The starting design is a 117-residue nanobody (VHH) modelled against a largely helical surface of an HxlR family DNA-binding transcriptional regulator from Actinomycetota. All structures and binding effects are evaluated in silico, not measured.

Target sequence: MTHATGPGSYTGYCPQVQFAAELIGRRWTAAIIGVLTDLGHARFKDIRCRVPGLSDRLLADRLEELEGIGVVAQCPDAIGYSITEKGRELGPILCQLAAWSDRWSTELGDRPGRRAS

Starting nanobody sequence: QVQLQESGGGLVQAGGSLRLSCKASGIISKNMSMTWYRQAPGKERELVALITSDGSTYTVDSVKGRFTISRDNVQNTVYLEMNNLKPEDTAVYYCNARFLSQPESYWGQGTQVTVSS

Structure prediction before any mutation:
């Protein structure tokens, strides 16, 4: 929360958009959410296998972060991770990002068969 | 491989209703997100509504409250219930299927919806 005392203290951007964009835009975060949205529930190794180039350490870090903000949950009685109600709301947002990218794909460049980096 | 077939289009008077269906064939179609698009003559294709594999939905504002998307994973079919139809809803309606965790996406051939005044 800022300590601003008047109208001229804003920087001219939307903090809500910025927070969401920085969350989704962290390396591999959108891919992890995508896997859990598609499958509903996935084991650690299943998530890793679907995102080539994702290390075990980075996956663990991202899952801990997502669990900490309530997007993902680990179930004690089941091995793996699930998308939460809060996290499920990101699914349609990711679909819309994909639709936007697909619409403009010829102008955004060629992406033949590449591995994740 | 996934193949999509749309049905349920036709001619209807303004204020009427239609239900479009998009039937998917393939082993993993239930893990896909499904999107309805429409394209009116001389216009670009536009997103109308989407549903993720876990059932989360999004509907564009211009049809919100009139169109409802749903899915039946037993029959591998996605529906678009269209109520209170207006002449501006006249378009070819397409379904698109995609994974959020894989690069593949698939298109149907489209079904014509015509709303007369």
């Amino acid at each position: 929360m800022t300590h601003a005392t008047g109208p001229g203290s804003y920087t001219g951007y939307c903090p809500q958009v910025q927070f969401a964009a920085e969350l989704i835009g962290r390396r591999w975060t959108a891919a992890i959410i995508g896997v859990l949205t598609d499958l509903g529930h996935a084991r650690f190794k299943d998530i890793r296998c679907r995102v080539p180039g994702l290390s075990d350490r980075l996956l663990a870090d991202r899952l801990e972060e997502l669990e900490g903000i309530g997007v993902v949950a680990q179930c004690p009685d089941a091995i793996g991770y699930s998308i939460t109600e809060k996290g499920r709301e990101l699914g349609p947002i990711l679909c819309q990002l994909a639709a936007w990218s697909d619409r403009w794909s010829t102008e955004l460049g060629d992406r033949p068969g590449r591995r994740a980096s | 491989q996934v193949q999509l077939q749309e049905s349920g289009g036709g001619l209807v008077q303004a204020g009427g209703s239609l239900r479009l269906s998009c039937k998917a064939s393939g082993i993993i179609s239930k893990n896909m997100s499904m999107t309805w698009y429409r394209q009116a003559p001389g216009k670009e294709r536009e997103l109308v509504a989407l549903i993720t594999s876990d059932g989360s939905t999004y509907t564009v504002d211009s049809v919100k409250g009139r169109f409802t998307i749903s899915r039946d994973n037993v029959q591998n079919t996605v529906y678009l219930e269209m109520n209170n139809l207006k002449p501006e809803d006249t378009a070819v309606y397409y379904c698109n299927a995609r994974f959020l965790s894989q690069p593949e996406s698939y298109w149907g051939q489209g079904t014509q919806v015509t709303v007369s005044s």

Numbering is sequential along each chain and follows no antibody scheme. Nanobody CDR2 residues L50, T52, S53, D54, S56 and Y58 cover target T37 and D38 and the helix running from R88 to Q96. In CDR3, F99, L100 and S101 gather around target D38, while R98 forms a salt bridge with target D102. Framework residue E44 pairs with target R103. Each variant carries substitutions in the nanobody and is compared with the parent sequence, the best design up to that point.

## Variant 1: R98F

R98F is strongly disfavored by the calculation. In the parent sequence, this CDR3 arginine rests against target A98 and pairs with D102. Phenylalanine offers bulk but no charge, and the variant cannot be placed reliably on the target. Loss of the salt bridge is a likely cause.

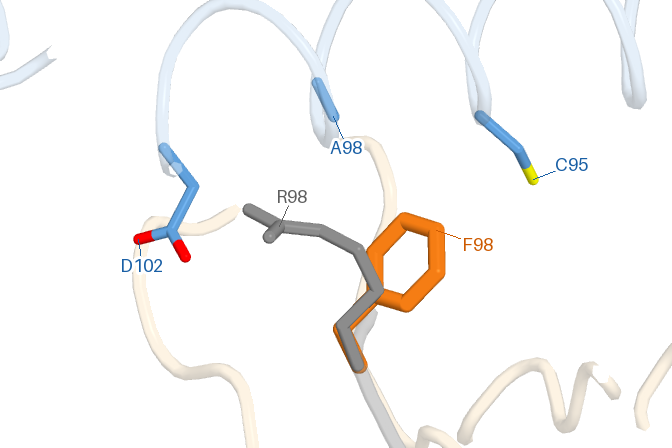
R98F near target C95, A98 and D102, with the old side chain in gray, the new one in orange and target residues in blue. These views use one predicted model apiece and draw its polar contacts as dashes; the text goes by what most predictions agree on, which may be fewer bonds.

## Variant 2: F99N

The F99N variant is predicted to bind much more weakly. The CDR3 phenylalanine lies against target D38, and with asparagine no well-defined complex emerges. The ring may shape the loop or shelter the hydrogen bonds around D38, roles that a small polar amide would fill poorly.

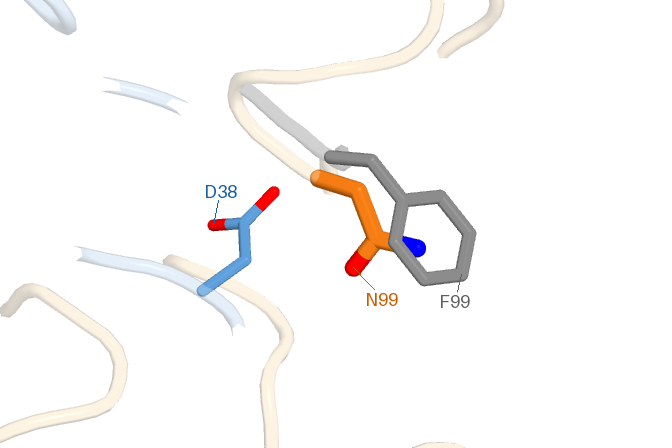
F99N beside target D38.

## Variant 3: N31R and T57V

Together, N31R and T57V leave predicted binding essentially unchanged. In CDR1, N31 only grazes target D38 and L39. Arginine packs against L39 but brings a positive charge close to target R50, so the two effects may cancel. Position 57 in CDR2 has marginal contact with target P92 as either residue. Neither substitution is retained.

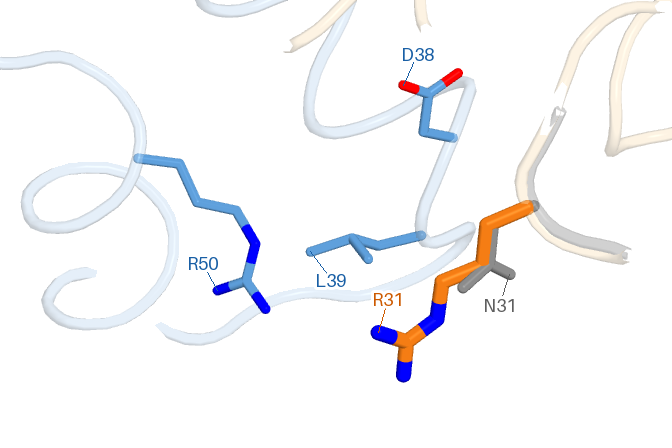
N31R with target D38, L39 and R50.

## Variant 4: L50H and Y58F

The combination of L50H and Y58F is computed to be unfavorable. In the parent CDR2, L50 contacts target P92 and C95, and Y58 leans on target Q96. The variant's placement is uncertain. A polar imidazole may suit the proline and cysteine surface poorly, but its effect cannot be separated from removal of the tyrosine hydroxyl.

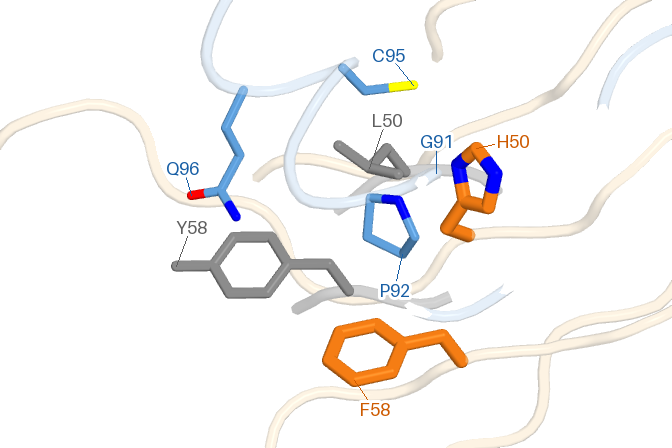
L50H and Y58F with target G91, P92, C95 and Q96.

## Variant 5: N31Q and S101N

Pairing N31Q with S101N is strongly disfavored by the calculation. Nanobody N31 is peripheral, whereas S101 touches target V35, hydrogen bonds to D38 through both backbone and side chain, and also bonds to R50. This makes S101N the likelier cause, although the variant yields no dependable structure and does not isolate either change.

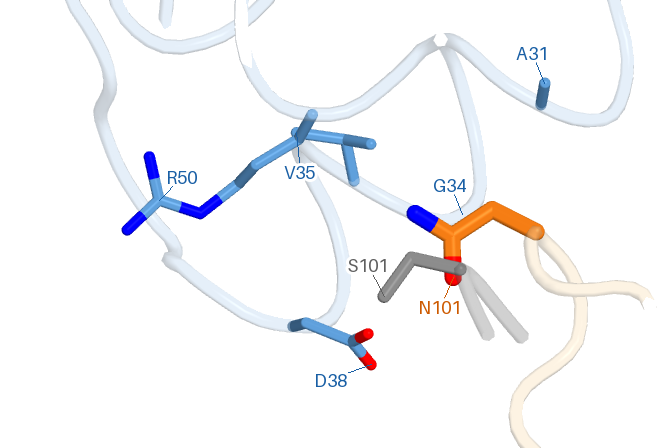
S101N among target A31, G34, V35, D38 and R50.

## Variant 6: N31Y and L50I

With N31Y and L50I, the nanobody is predicted to bind more tightly. Y31 turns a glancing contact into packing against target L39, without the charge that arginine brought. I50 keeps target C95 and exchanges P92 for Q96, while nanobody L100 gains contact with target G91. Better packing at either site could explain the gain, and both substitutions enter the parent sequence.

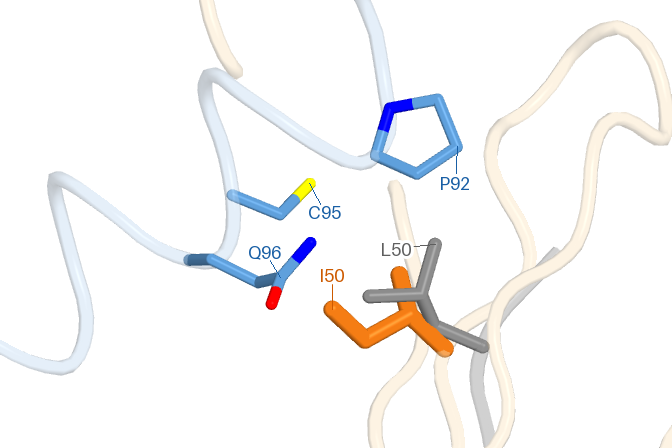
L50I against target P92, C95 and Q96.

## Variant 7: T52V

T52V is computed to be highly unfavorable. This CDR2 threonine sits against target T37, G91 and P92. Valine is nearly the same shape, yet the model finds no convincing binding mode. The hydroxyl may support the loop conformation, but it has no evident hydrogen bond to the target, and the contacts do not explain so large a loss.

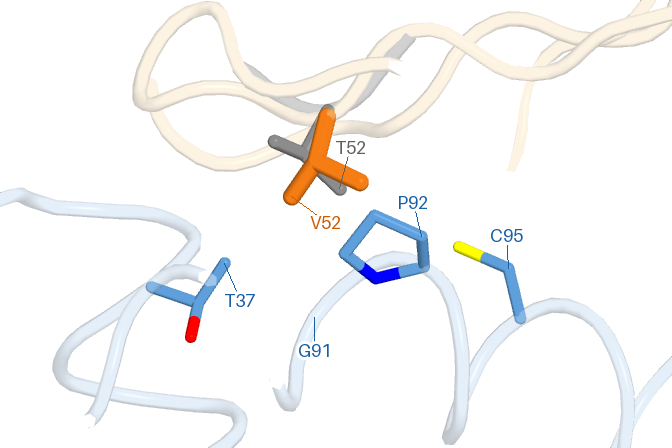
T52V overlaid on the parent pose, with target T37, G91, P92 and C95.

## Variant 8: D54L

D54L is favored by the calculation and is carried forward. In the current parent sequence, this CDR2 aspartate packs against target R88 and forms a salt bridge with it. Leucine gives up the charge pair but keeps the packing and also reaches target T37 and G40. Broader nonpolar contact appears to be worth more here than the ionic interaction.

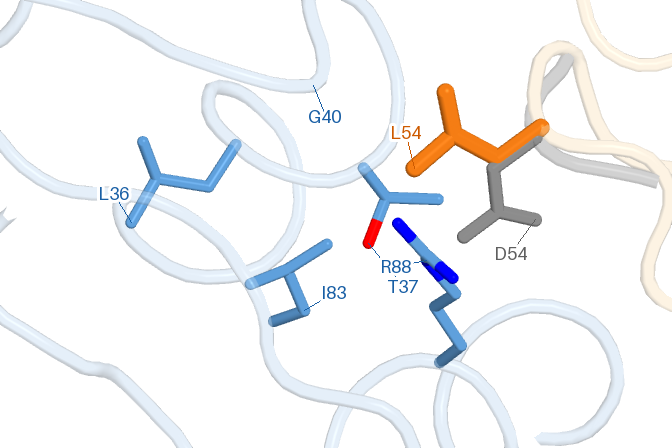
D54L surrounded by target L36, T37, G40, I83 and R88.

## Variant 9: S101N

On its own, S101N gives a nanobody predicted to bind far more weakly. The parent serine contacts target V35 and hydrogen bonds to D38 through backbone and hydroxyl, while the variant has no reliable placement. Asparagine can also donate hydrogen bonds, so its greater size or different geometry is the probable obstacle. This substitution could account for the result of variant 5.

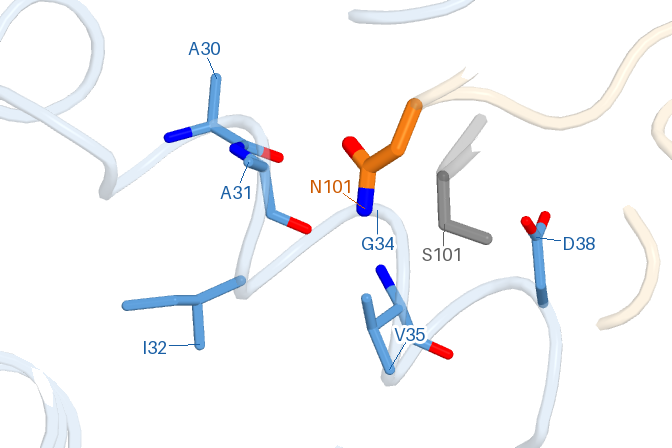
S101N superimposed on the parent pose, near target A31, G34, V35 and D38.

## Variant 10: L54Y and R98Y

L54Y combined with R98Y is computed to be very unfavorable. Y54 hydrogen bonds to the backbone of target L39 and G40 and packs against both and R88, but no longer meets T37. Y98 contacts target C95 and R114 in place of A98 and D102, and nanobody L100 loses target G91. The missing salt bridge may dominate, as suggested by R98F, though Y54 could also contribute.

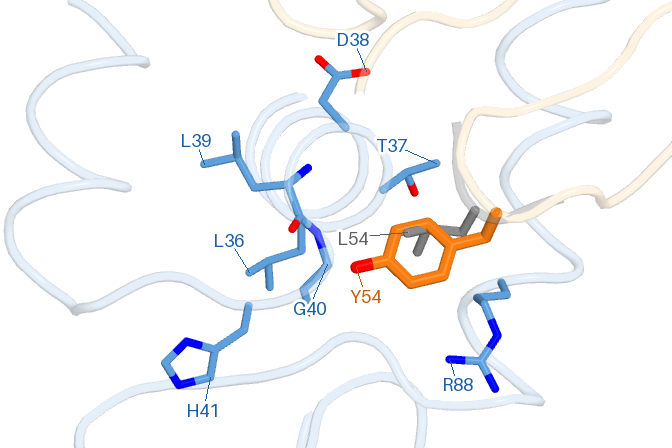
L54Y near target T37, L39, G40 and R88.

## Variant 11: R98P and F99Y

The R98P and F99Y pair is heavily disfavored by the calculation, and no trustworthy complex results. Proline removes the side chain that meets target A98 and D102, and it also restricts the CDR3 backbone. Tyrosine adds a hydroxyl to the ring lying against target D38. Proline is chemically the more drastic change, but the individual effects are unresolved.

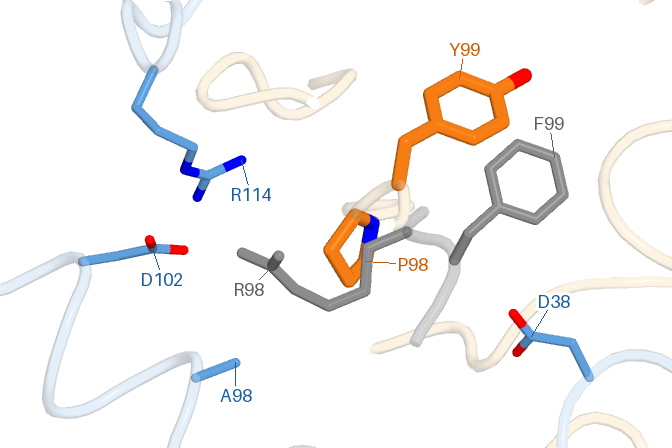
R98P and F99Y placed on the parent pose, with target D38, A98, D102 and R114.

## Variant 12: S33E

The S33E variant is predicted to bind much more weakly. S33 in CDR1 only brushes target C95, yet glutamate leaves the nanobody without a clear position on the target. So slight a contact cannot explain the result. A longer, charged side chain may crowd the interface or become buried without a partner.

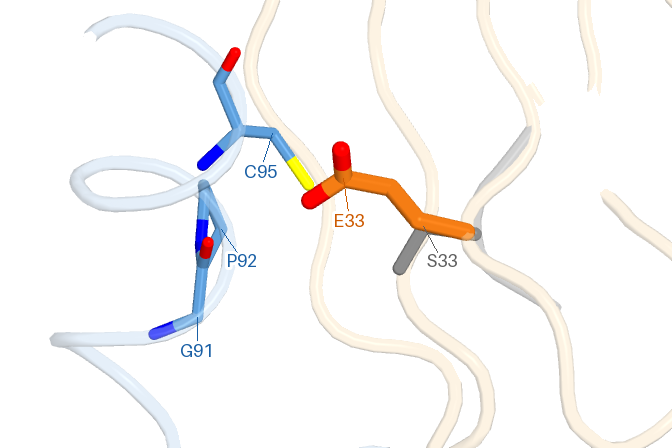
S33E overlaid on the parent pose, beside target G91, P92 and C95.

## Variant 13: S56D

S56D is computed to be favorable and joins the parent sequence. The CDR2 serine hydrogen bonds to the backbone of target R88 and touches P92. Aspartate keeps P92 and replaces the hydrogen bond with packing and a salt bridge to R88, although nanobody L100 loses target G91. The benefit plausibly comes from giving R88 an acidic partner again while L54 preserves its packing.

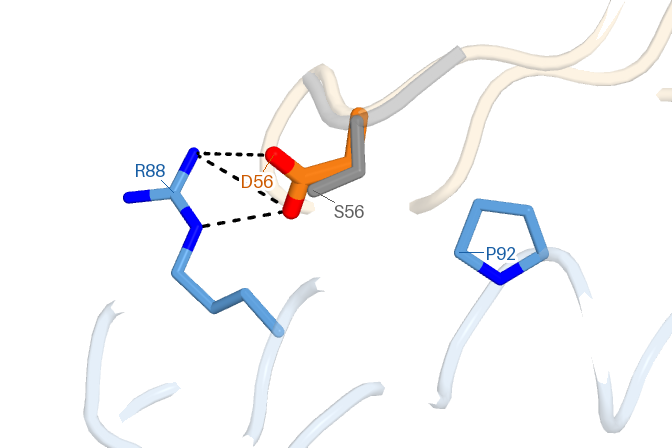
S56D with target R88 and P92.

## Variant 14: L54I and R98L

Introducing L54I with R98L is disfavored by the calculation. I54 retains the packing and backbone hydrogen bond that L54 makes with target R88, but loses T37 and G40, perhaps because it branches closer to the backbone. L98 cannot pair with target D102 and makes no persistent target contact. Both sites lose interactions, so either may contribute.

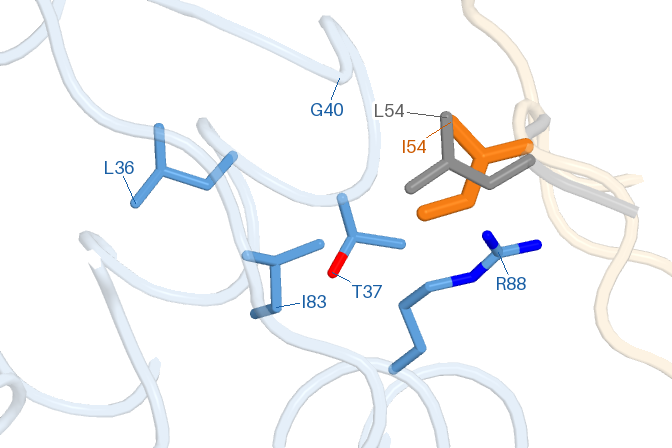
L54I among target L36, T37, G40, I83 and R88.

## Variant 15: I50W

With I50W, predicted binding is far weaker. Tryptophan keeps the contacts of isoleucine with target C95 and Q96 and adds P92, so lost contacts are not the explanation. The bulky indole may keep the rest of CDR2 from seating well against this helix.

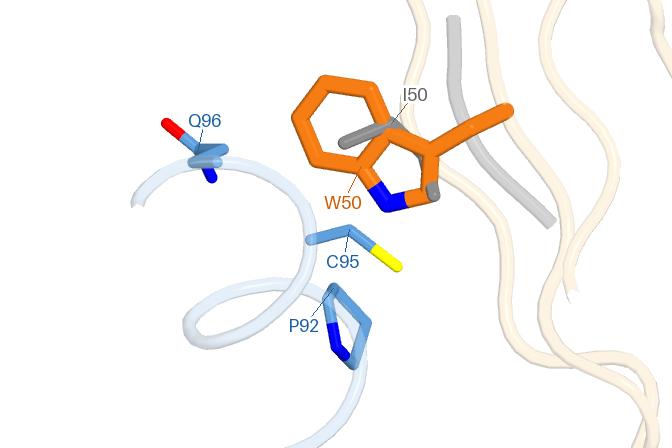
I50W facing target P92, C95 and Q96.

## Variant 16: T52Q

T52Q is strongly disfavored by the calculation. Glutamine stays against target G91 and P92 and adds a hydrogen bond to the G91 backbone, while nanobody L100 regains G91. However, both position 52 and nanobody L54 lose target T37. Taken with T52V, this suggests that the site needs both the compact shape and the hydroxyl of threonine.

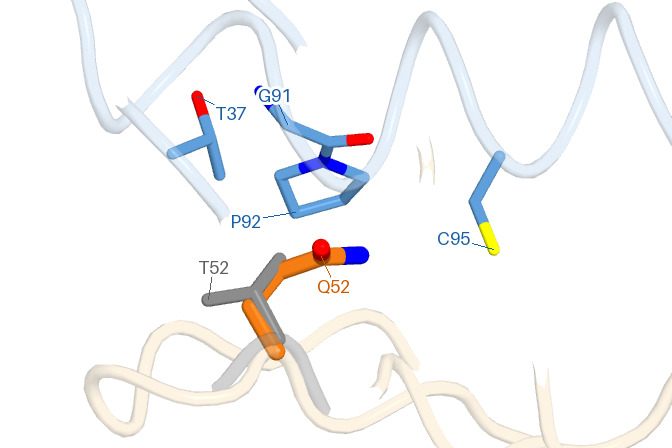
T52Q with target T37, G91, P92 and C95.

## Variant 17: I50Y and L100N

The double substitution I50Y and L100N is computed to be highly unfavorable. In the parent sequence, I50 meets target C95 and Q96, while L100 spans two target helices at G34, T37, L94 and C95 and bonds to D38 through its backbone. The variant has no well-supported binding mode. Asparagine probably fills this largely nonpolar site poorly, but added bulk at position 50 may also be responsible.

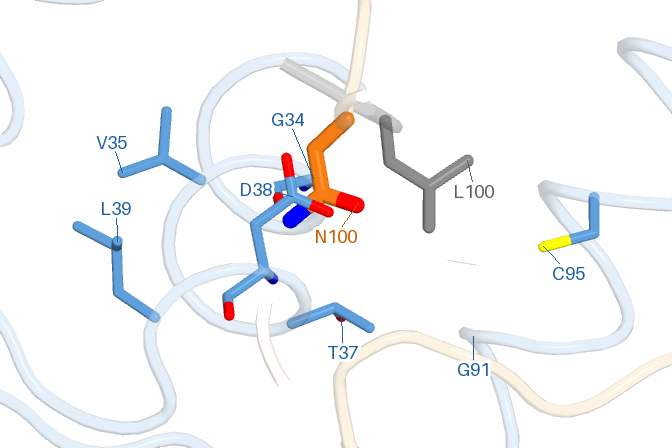
L100N superimposed on the parent pose, near target G34, T37, D38 and C95.

## Variant 18: L54D

The reversion L54D is predicted to weaken binding greatly. Aspartate retains only packing against target R88, losing T37, G40 and the backbone hydrogen bond, and nanobody S53 no longer packs against target D38. No salt bridge returns at position 54. With nanobody D56 nearby, a second carboxylate may be redundant or repulsive.

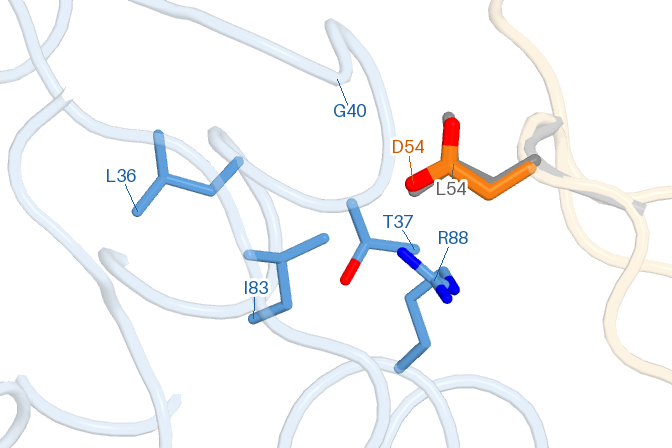
L54D beside target L36, T37, G40, I83 and R88.

## Variant 19: I50Y

I50Y alone is strongly disfavored by the calculation. Tyrosine contacts target P92, C95 and Q96 and hydrogen bonds to Q96 and the P92 backbone, while nanobody S101 gains target G34. These added contacts do not account for the outcome. As with tryptophan, an aromatic ring may be too large here. The result also leaves the separate effect of L100N in variant 17 unknown.

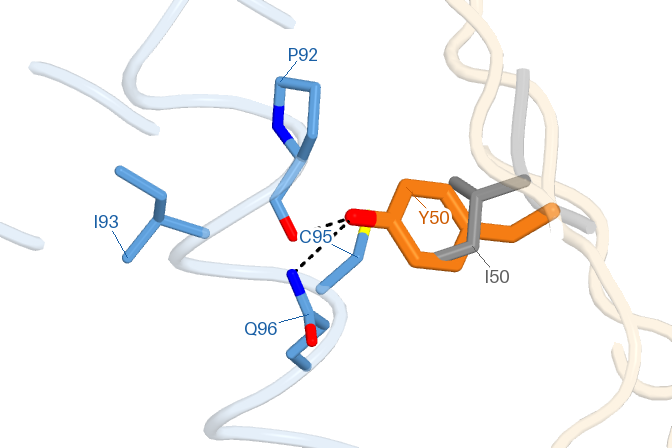
I50Y with target P92, I93, C95 and Q96.

## Final design and target preferences

The best design is variant 13, which carries N31Y, L50I, D54L and S56D. It is predicted to bind much more tightly than the starting design, with moderate confidence in the modelled interface.

Final nanobody sequence: QVQLQESGGGLVQAGGSLRLSCKASGIISKYMSMTWYRQAPGKERELVAIITSLGDTYTVDSVKGRFTISRDNVQNTVYLEMNNLKPEDTAVYYCNARFLSQPESYWGQGTQVTVSS

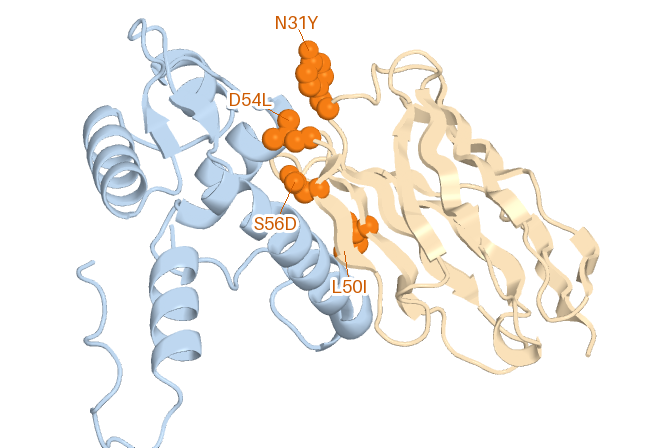
The final complex, with the target in pale blue, the nanobody in pale orange and side chains that differ from the start as orange spheres.

The predictions favor an interface carried by CDR2 and CDR3. In CDR3, they favor arginine at 98 opposite target D102, with phenylalanine at 99 and a small serine at 101 around target D38. Leucine at 100 appears well suited to the space between the helices, although that view rests on its contacts. The same holds for nanobody S53, which bonds to the target backbone, and for Y58 and E44.

In CDR2, the preferred pattern is threonine at 52, leucine at 54 reaching target T37 and G40, and aspartate at 56 pairing with target R88. A medium-sized aliphatic residue suits position 50, where isoleucine is favored jointly with a CDR1 tyrosine at 31 that covers target L39.

The calculations argue against large aromatic residues at 50, glutamate at 33, aspartate at 54, asparagine at 99 or 101, and removal of the positive charge at 98. They favor side chains that fit the available space and charges placed where they cost no packing, even over alternatives that add contacts or hydrogen bonds.